# Reading a minibinder's interface with an archaeal Ssb-like OB fold

The binder covers a surface of strands and loops, together with a short helical stretch near the target's C-terminus, where aromatic and aliphatic side chains lie among charged ones. The target is an archaeal single-stranded DNA binding protein with an Ssb-like OB fold domain, and the binder is a 93-residue miniprotein.

Target sequence: MDEFTKVKDLNQGSKRVTVLAKVLNVGEAKDIQTRYGEQKKVTEAVLGDETGKVTMSLWNEQVSQVENGDSIIVENGYVSFVRGHMRLNVGKYGAIKKADTAVESVNESVDMSEKEYQPDEVDRRPRRSFNNNRNFRSRF

Starting binder: GPRERYDLDVYYDPEKYDITELQVMLWLMELGGILLEEIDGIFTYVYPAVDDKGKKIMRLLIITPDGEEVKKHIDKYKKEDMGDKVELRFYKV

This is the structural model for those sequences.
Amino acid sequence: MDEFTKVKDLNQGSKRVTVLAKVLNVGEAKDIQTRYGEQKKVTEAVLGDETGKVTMSLWNEQVSQVENGDSIIVENGYVSFVRGHMRLNVGKYGAIKKADTAVESVNESVDMSEKEYQPDEVDRRPRRSFNNNRNFRSRF
Amino acid sequence: GPRERYDLDVYYDPEKYDITELQVMLWLMELGGILLEEIDGIFTYVYPAVDDKGKKIMRLLIITPDGEEVKKHIDKYKKEDMGDKVELRFYKV
Repeated sequence: MDEFTKVKDLNQGSKRVTVLAKVLNVGEAKDIQTRYGEQKKVTEAVLGDETGKVTMSLWNEQVSQVENGDSIIVENGYVSFVRGHMRLNVGKYGAIKKADTAVESVNESVDMSEKEYQPDEVDRRPRRSFNNNRNFRSRF
Repeated sequence: GPRERYDLDVYYDPEKYDITELQVMLWLMELGGILLEEIDGIFTYVYPAVDDKGKKIMRLLIITPDGEEVKKHIDKYKKEDMGDKVELRFYKV
């Protein structure tokens, strides 16, 4: 029997995960033009289950596949890091589906996307010295 | 093969071209997603950075056992999506 990955268990190695979650908030979509004048849409949504919440990136048709309050299944999701923050994603090999089972409660006190990871935290190679500019954080 | 760190640095000039930091970040988010889905054992991390000469860049940090396959995806994405108004440097760290 296949199990859902709980939101609190997402980590930097998470790939091909299946997540059952409630959509808590969907941000405003932004339009971006590509090289050939085609527009892409991108936004973020906050998803949660009884263990925690995480921010998910949504692209193009995915933007219209989720609404606040939906219970969804993210199939073949993966984790990436953007400006130090964890993001859940669905790409070419994944899908967003409406769940038959409602997510009744969300633990909003655990936010997997809140921590800002520094680049050296994800670089698994040994480091022997500091570079003073290495941990520079961009704000705004 | 062993997992190695590579950096992909994107050089762009918003004063010369209509290409913003957000656009470049979103390009690298998309490319990173392609890499994560196509190549096992890979990690990606997109962030604004400064190169060794003090130039502002957008960086895709890539940890991968297969730098050659990553290079193929980068070259394709550059040609098809980013075009010739940005310059890329891809190197092993």

All structures and outcomes here come from computer prediction, and none from experiment.

At the start, the binder's first helix lies against target residues including I32, W59 and Y78. Its second strand pairs with the target backbone at F81 and R83, and its second helix reaches R35 and K40. Each mutant is compared with the parent, meaning the best design so far. Substitutions always refer to the binder.

## 1. Y45F and D81E

For the Y45F/D81E mutant, the interface with the target is predicted to be stronger. On the second strand, F45 gives up the tyrosine's hydrogen bonds to the backbone of target G84 and Y117 but still packs against F81, G84, Y117, Q118, P119 and V122. The hydroxyl therefore seems dispensable. On the second helix, the longer E81 preserves the salt bridge to target K40. Either substitution could be responsible, and both pass into the new parent.

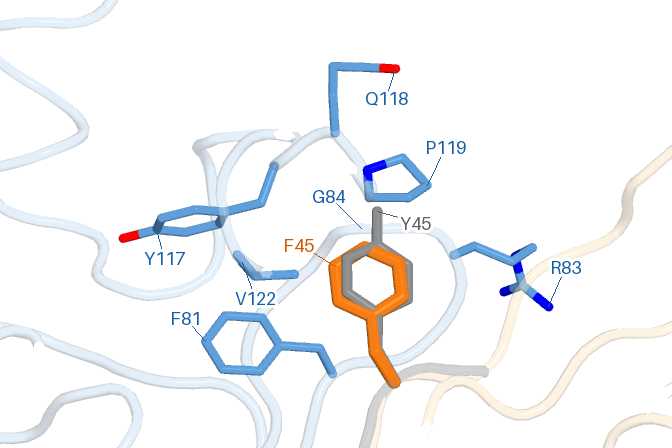
Y45F among target F81, R83, G84, Y117, Q118, P119 and V122, with the old side chain gray, the new one orange and target residues blue. The close-ups each come from a single predicted structure, whose polar contacts are dashed; the text counts only contacts that most of the models share.

## 2. V46F

Predicted affinity after V46F is about level with the parent's. This second-strand valine hydrogen-bonds through its backbone to target F81 and R83. Phenylalanine adds packing against V82 and R83 but keeps only the R83 bond, so gain and loss may cancel. The parent stays.

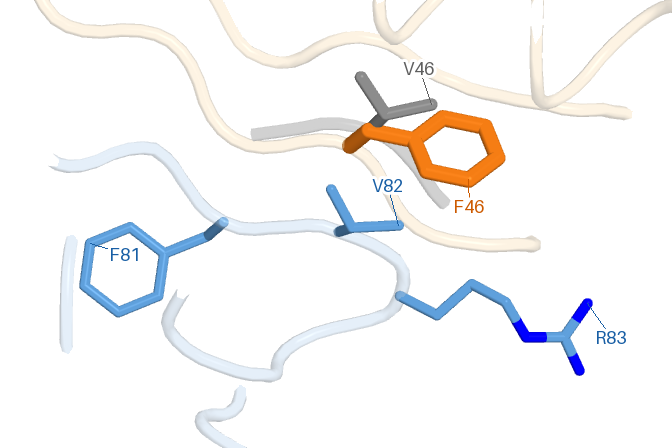
V46F beside target F81, V82 and R83.

## 3. F45I

The prediction marks F45I as affinity-reducing. Isoleucine still reaches target F81 and V122 but loses G84, Y117, Q118 and P119. Both side chains are hydrophobic, so the likely difference is shape: a broad ring spans this site as a shorter, branched chain cannot. F45 is retained.

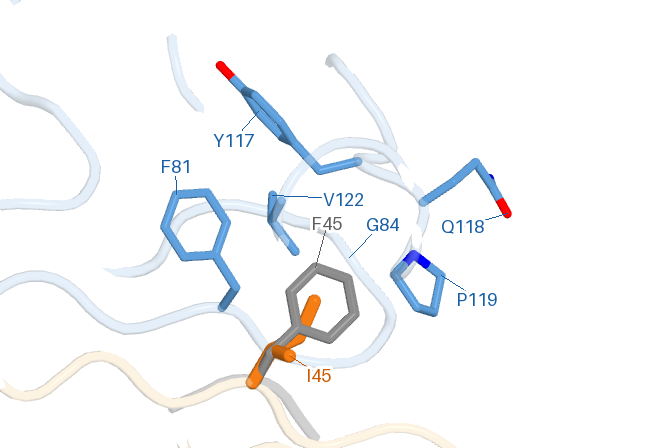
F45I with target F81, G84, Y117, Q118, P119 and V122.

## 4. R5K and E80F

The R5K/E80F mutant is predicted to bind far more weakly. In the parent, R5 on the first strand forms a salt bridge with target D123, while E80 on the second helix only grazes Y36. The mutant cannot be placed reliably on the target, leaving no new contacts to interpret and no way to divide the blame. Neither substitution is kept.

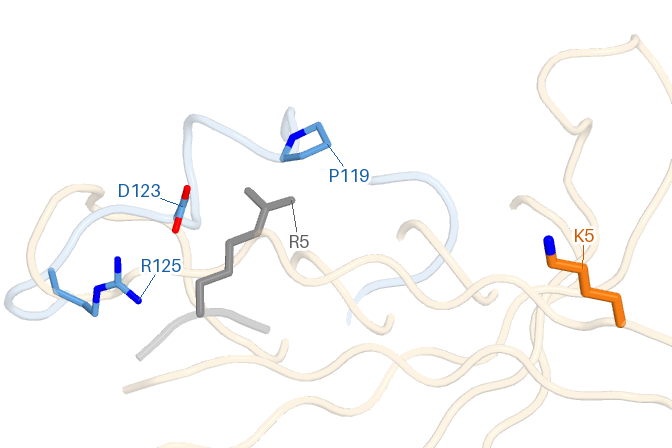
R5K near target P119, D123 and R125, with the mutant laid onto the parent's pose.

## 5. E4S and L36E

With E4S and L36E, computed affinity remains close to the parent's. Position 4, on the first strand, hardly meets target R125 in either form. On the first helix, E36 exchanges leucine's backbone hydrogen bond to target K15 for a salt bridge and still packs on Y78. Binder Q23 gains packing on target I32 and Q33, while binder L26 loses W59. Contacts seem to be redistributed without net benefit, and the parent stands.

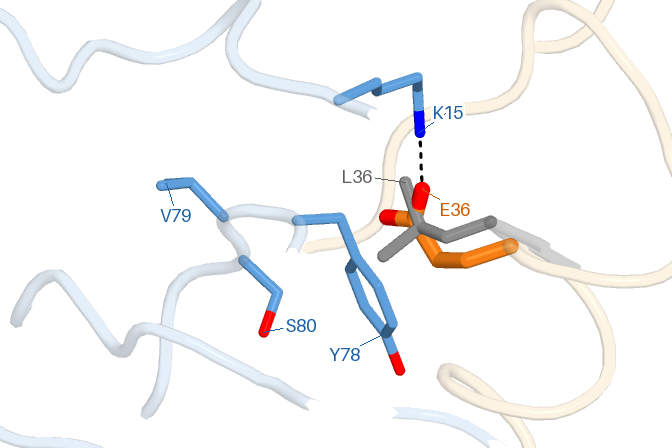
L36E near target K15, Y78, V79 and S80.

## 6. E4K and L36V

E4K with L36V is predicted to be affinity-neutral. K4 has no stable contact, where glutamate only brushed target R125. V36 keeps the K15 backbone bond and Y78 packing, and also packs against K15, but binder E81 loses its salt bridge to target K40. A smaller hydrophobe appears acceptable at position 36, though the pair is not carried forward.

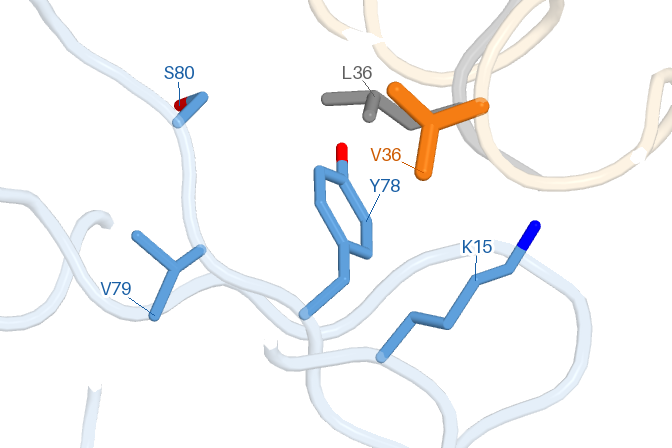
L36V near target K15, Y78, V79 and S80.

## 7. F43L and K79L

For the F43L/K79L mutant, the modelled interface is much weaker. F43, on the second strand, packs against target Q12, F81 and V122, whereas leucine only skims Q12 and V122. On the second helix, L79 retains the backbone hydrogen bond to target R35. The binder shifts, and its E37 and E38 lose their packing on target Y93. Removing the ring is a plausible cause, but K79L may contribute. Both are dropped.

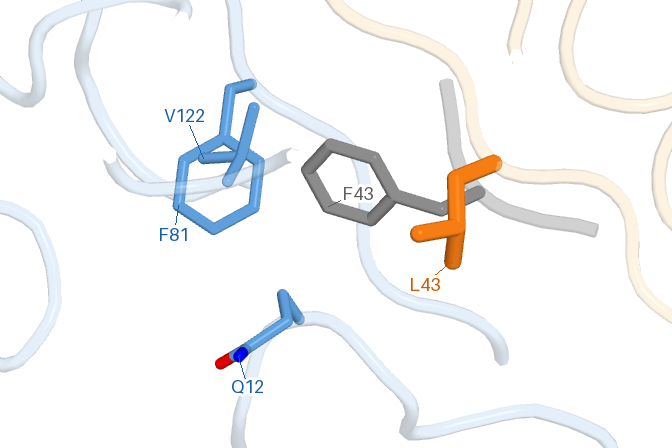
F43L with target Q12, F81 and V122.

## 8. E80L

Predicted affinity after E80L falls far below the parent's. As in mutant 4, no dependable pose emerges, so changing position 80 can be enough without R5K. The glutamate's marginal contact with target Y36 does not explain so large an effect. E80 stays.

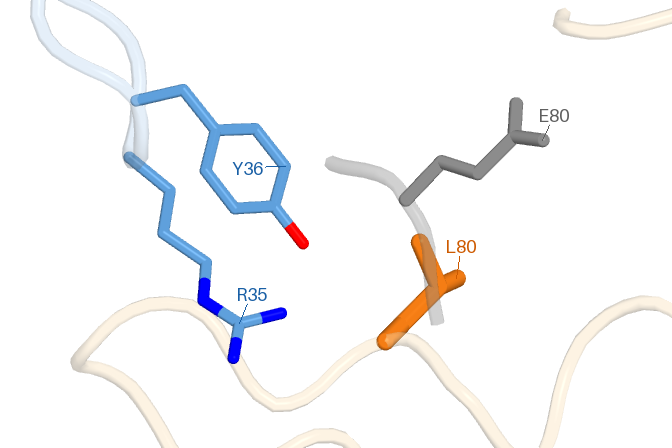
E80L near target R35 and Y36, with the mutant laid onto the parent's pose.

## 9. T44V

T44V comes out as affinity-reducing in the prediction. This second-strand substitution replaces a hydroxyl with a methyl of similar size. Both residues make only slight contact with target S80 and F81, and binder E38 even gains a salt bridge to target K92. The contacts leave the decline unexplained, and threonine is kept.

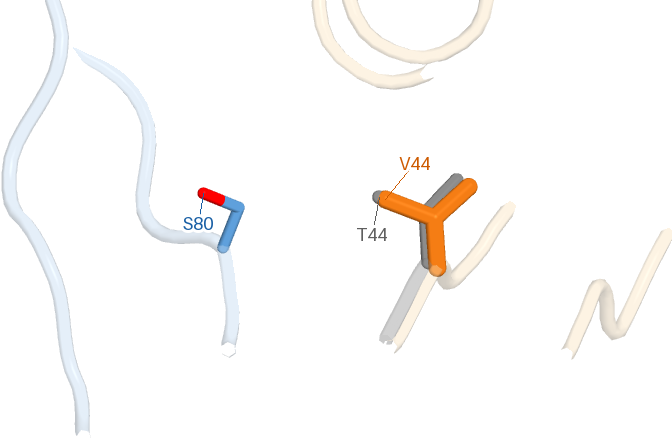
T44V beside target S80.

## 10. L22E and M25E

The L22E/M25E mutant is predicted to bind more tightly. Both positions lie on the first helix. L22 scarcely reaches target K30, but E22 forms a salt bridge with it. E25 preserves methionine's packing on target V82 and R83 and adds a salt bridge to R83. Binder E30 also gains packing on W59, and binder E38 pairs with target K92.

Glutamate probably suits these sites because its methylenes can pack while its carboxylate meets a positive charge. The individual contributions are not separated, and both substitutions enter the parent.

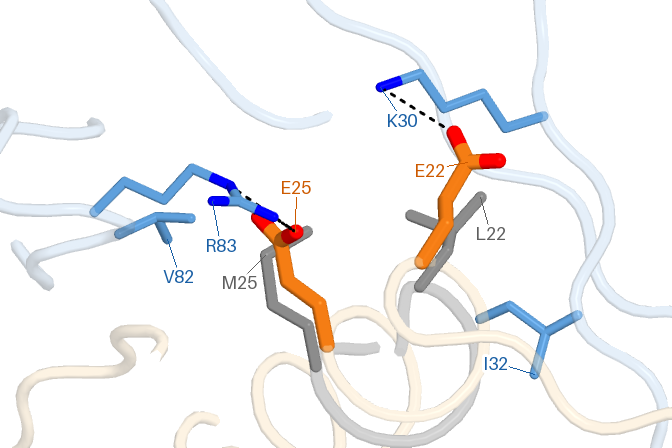
L22E and M25E with target K30, I32, V82 and R83.

## 11. W27Q and E81K

After W27Q and E81K, expected affinity is roughly level with the parent's. On the first helix, W27 hydrogen-bonds to the backbone of target Q33, while glutamine merely grazes T34. Reversing the charge at position 81 replaces a salt bridge to target K40 and a backbone bond to R35 with a salt bridge to target E38. Having neighbors of both signs may let this position take either charge. The parent is unchanged.

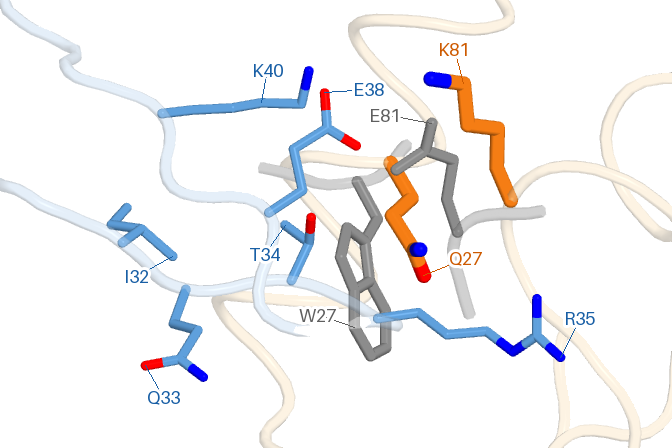
E81K and W27Q with target I32, Q33, T34, R35, E38 and K40.

## 12. L36H

The prediction classes L36H as affinity-enhancing. Histidine keeps the packing on target Y78 but loses leucine's S80 contact and backbone bond to K15. Binder E37 also loses its Y78 packing and its hydrogen bonds to the backbone of G91 and Y93, and binder E81 approaches the like-charged target E38. An imidazole may suit the neighboring tyrosine ring better than leucine, glutamate or valine does, but these contact changes do not account for the gain. H36 joins the parent.

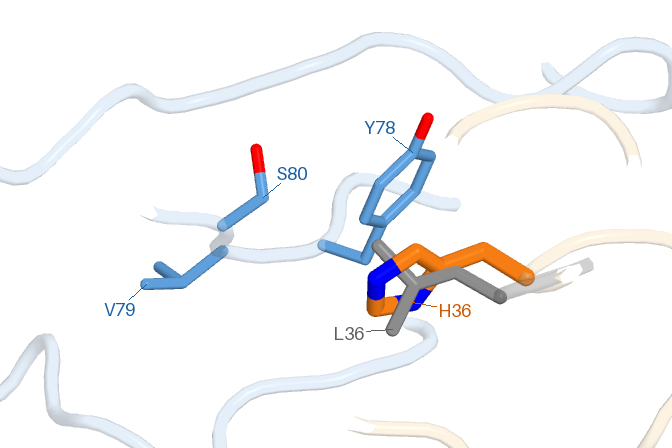
L36H beside target Y78, V79 and S80.

## 13. L61Y and G83F

For the L61Y/G83F mutant, predicted binding is essentially unchanged. On the third strand, Y61 keeps leucine's packing on target P119 and adds packing and a hydrogen bond to D123, while binder R5 loses its hold on that aspartate. In a binder loop, F83 packs against target Q33, T34 and R35, where glycine barely reached R35. The extra contact brings no clear computed benefit, so neither is adopted.

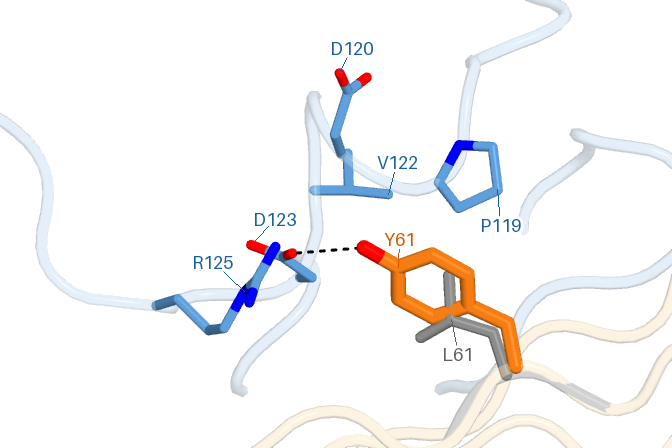
L61Y with target P119, D120, V122, D123 and R125.

## 14. D18L and G33W

Modelled affinity after D18L and G33W lies far below the parent's. D18, in a loop, makes a backbone hydrogen bond to target Q33, and G33, on the first helix, sits just within reach of Y78. Neither replacement finds a lasting contact. The binder moves, and its Q23 loses target Q33. Tryptophan may be too bulky for glycine's place, though D18L could also be responsible. Both are discarded.

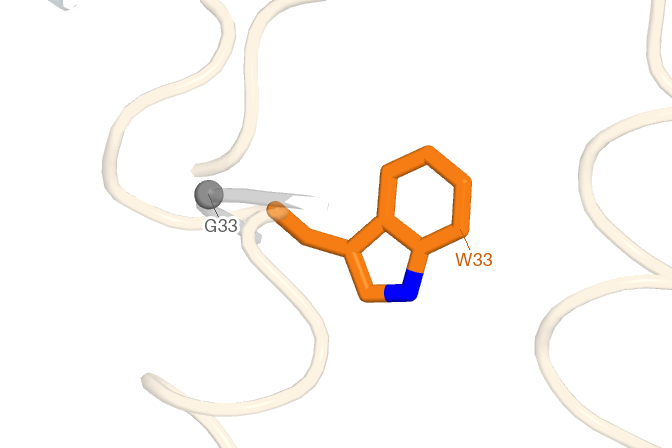
G33W with the parent binder laid onto the new pose, where no target residue is close enough to be drawn.

## 15. E25Q and E80M

E25Q with E80M is computed to be affinity-neutral. Q25 still packs on target V82 and R83, with a hydrogen bond to R83 replacing the salt bridge, so a full charge may be unnecessary. M80, like glutamate, lightly touches target R35 and Y36. Lost charge alone is thus an unlikely explanation for mutants 4 and 8. Perhaps position 80 prefers a flexible, unbranched chain. The parent is retained.

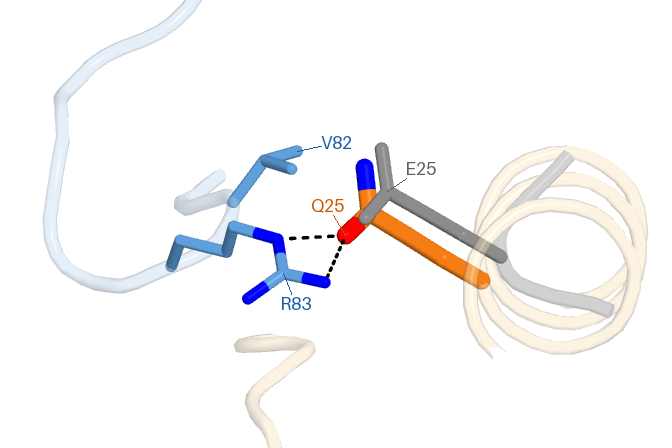
E25Q beside target V82 and R83.

## 16. L61Y

With L61Y alone, the interface is predicted to be about as strong as the parent's. Tyrosine again keeps target P119 and hydrogen-bonds to D123, and binder R5 again loses its salt bridge there. Tyrosine and arginine appear to compete for the same partner, making the new bond an exchange. L61 stays.

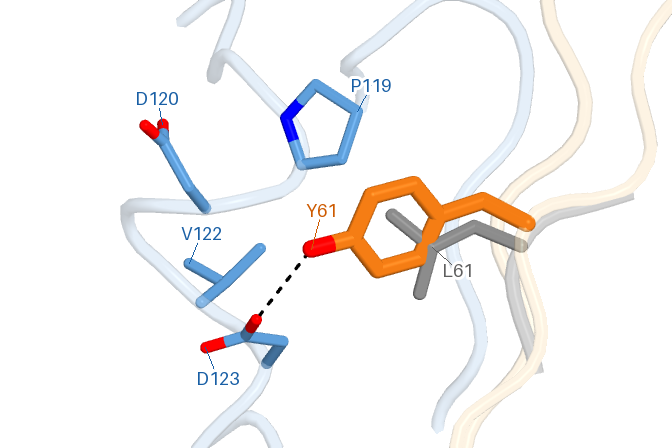
L61Y with target P119, D120, V122 and D123.

## The resulting design

The best design is mutant 12, which carries L22E, M25E, L36H, Y45F and D81E. Its interface is modelled with confidence, and it is predicted to bind far better than the starting design.

Final binder: GPRERYDLDVYYDPEKYDITEEQVELWLMELGGILHEEIDGIFTFVYPAVDDKGKKIMRLLIITPDGEEVKKHIDKYKKEEMGDKVELRFYKV

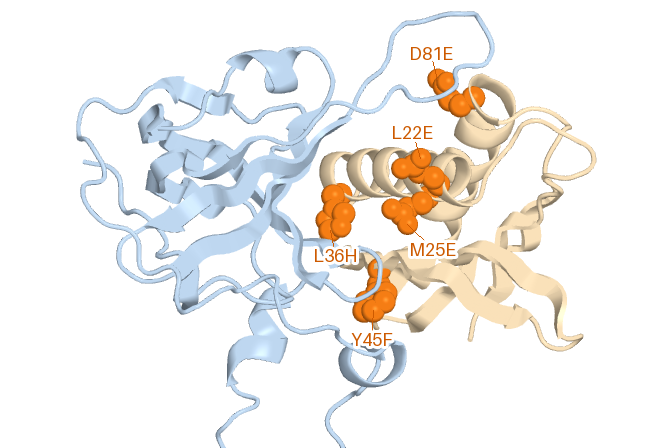
The final complex, with the target pale blue, the binder pale orange and side chains that differ from the start as orange spheres.

## What this target wants from a binder

The predictions favor a second strand that pairs with the target backbone at F81 and R83 and presents an aromatic ring at position 45 to the site between target F81 and the Y117–V122 stretch. They also favor keeping T44 and, less certainly, F43.

On the first helix, the favored design places hydrophobic L26 against target I32 and V42, M29 against W59 and V82, and histidine at position 36 against Y78. Binder glutamates 22, 25 and 30 meet target K30, R83 and K40, although glutamine may serve at 25. Binder R5 supplies a partner for target D123.

The predictions argue against isoleucine at 45, valine at 44 and leucine at 80, and against the pairs R5K/E80F, F43L/K79L and D18L/G33W. Larger rings at 46 or 61 offer no predicted advantage, probably because their new contacts come at the expense of existing ones.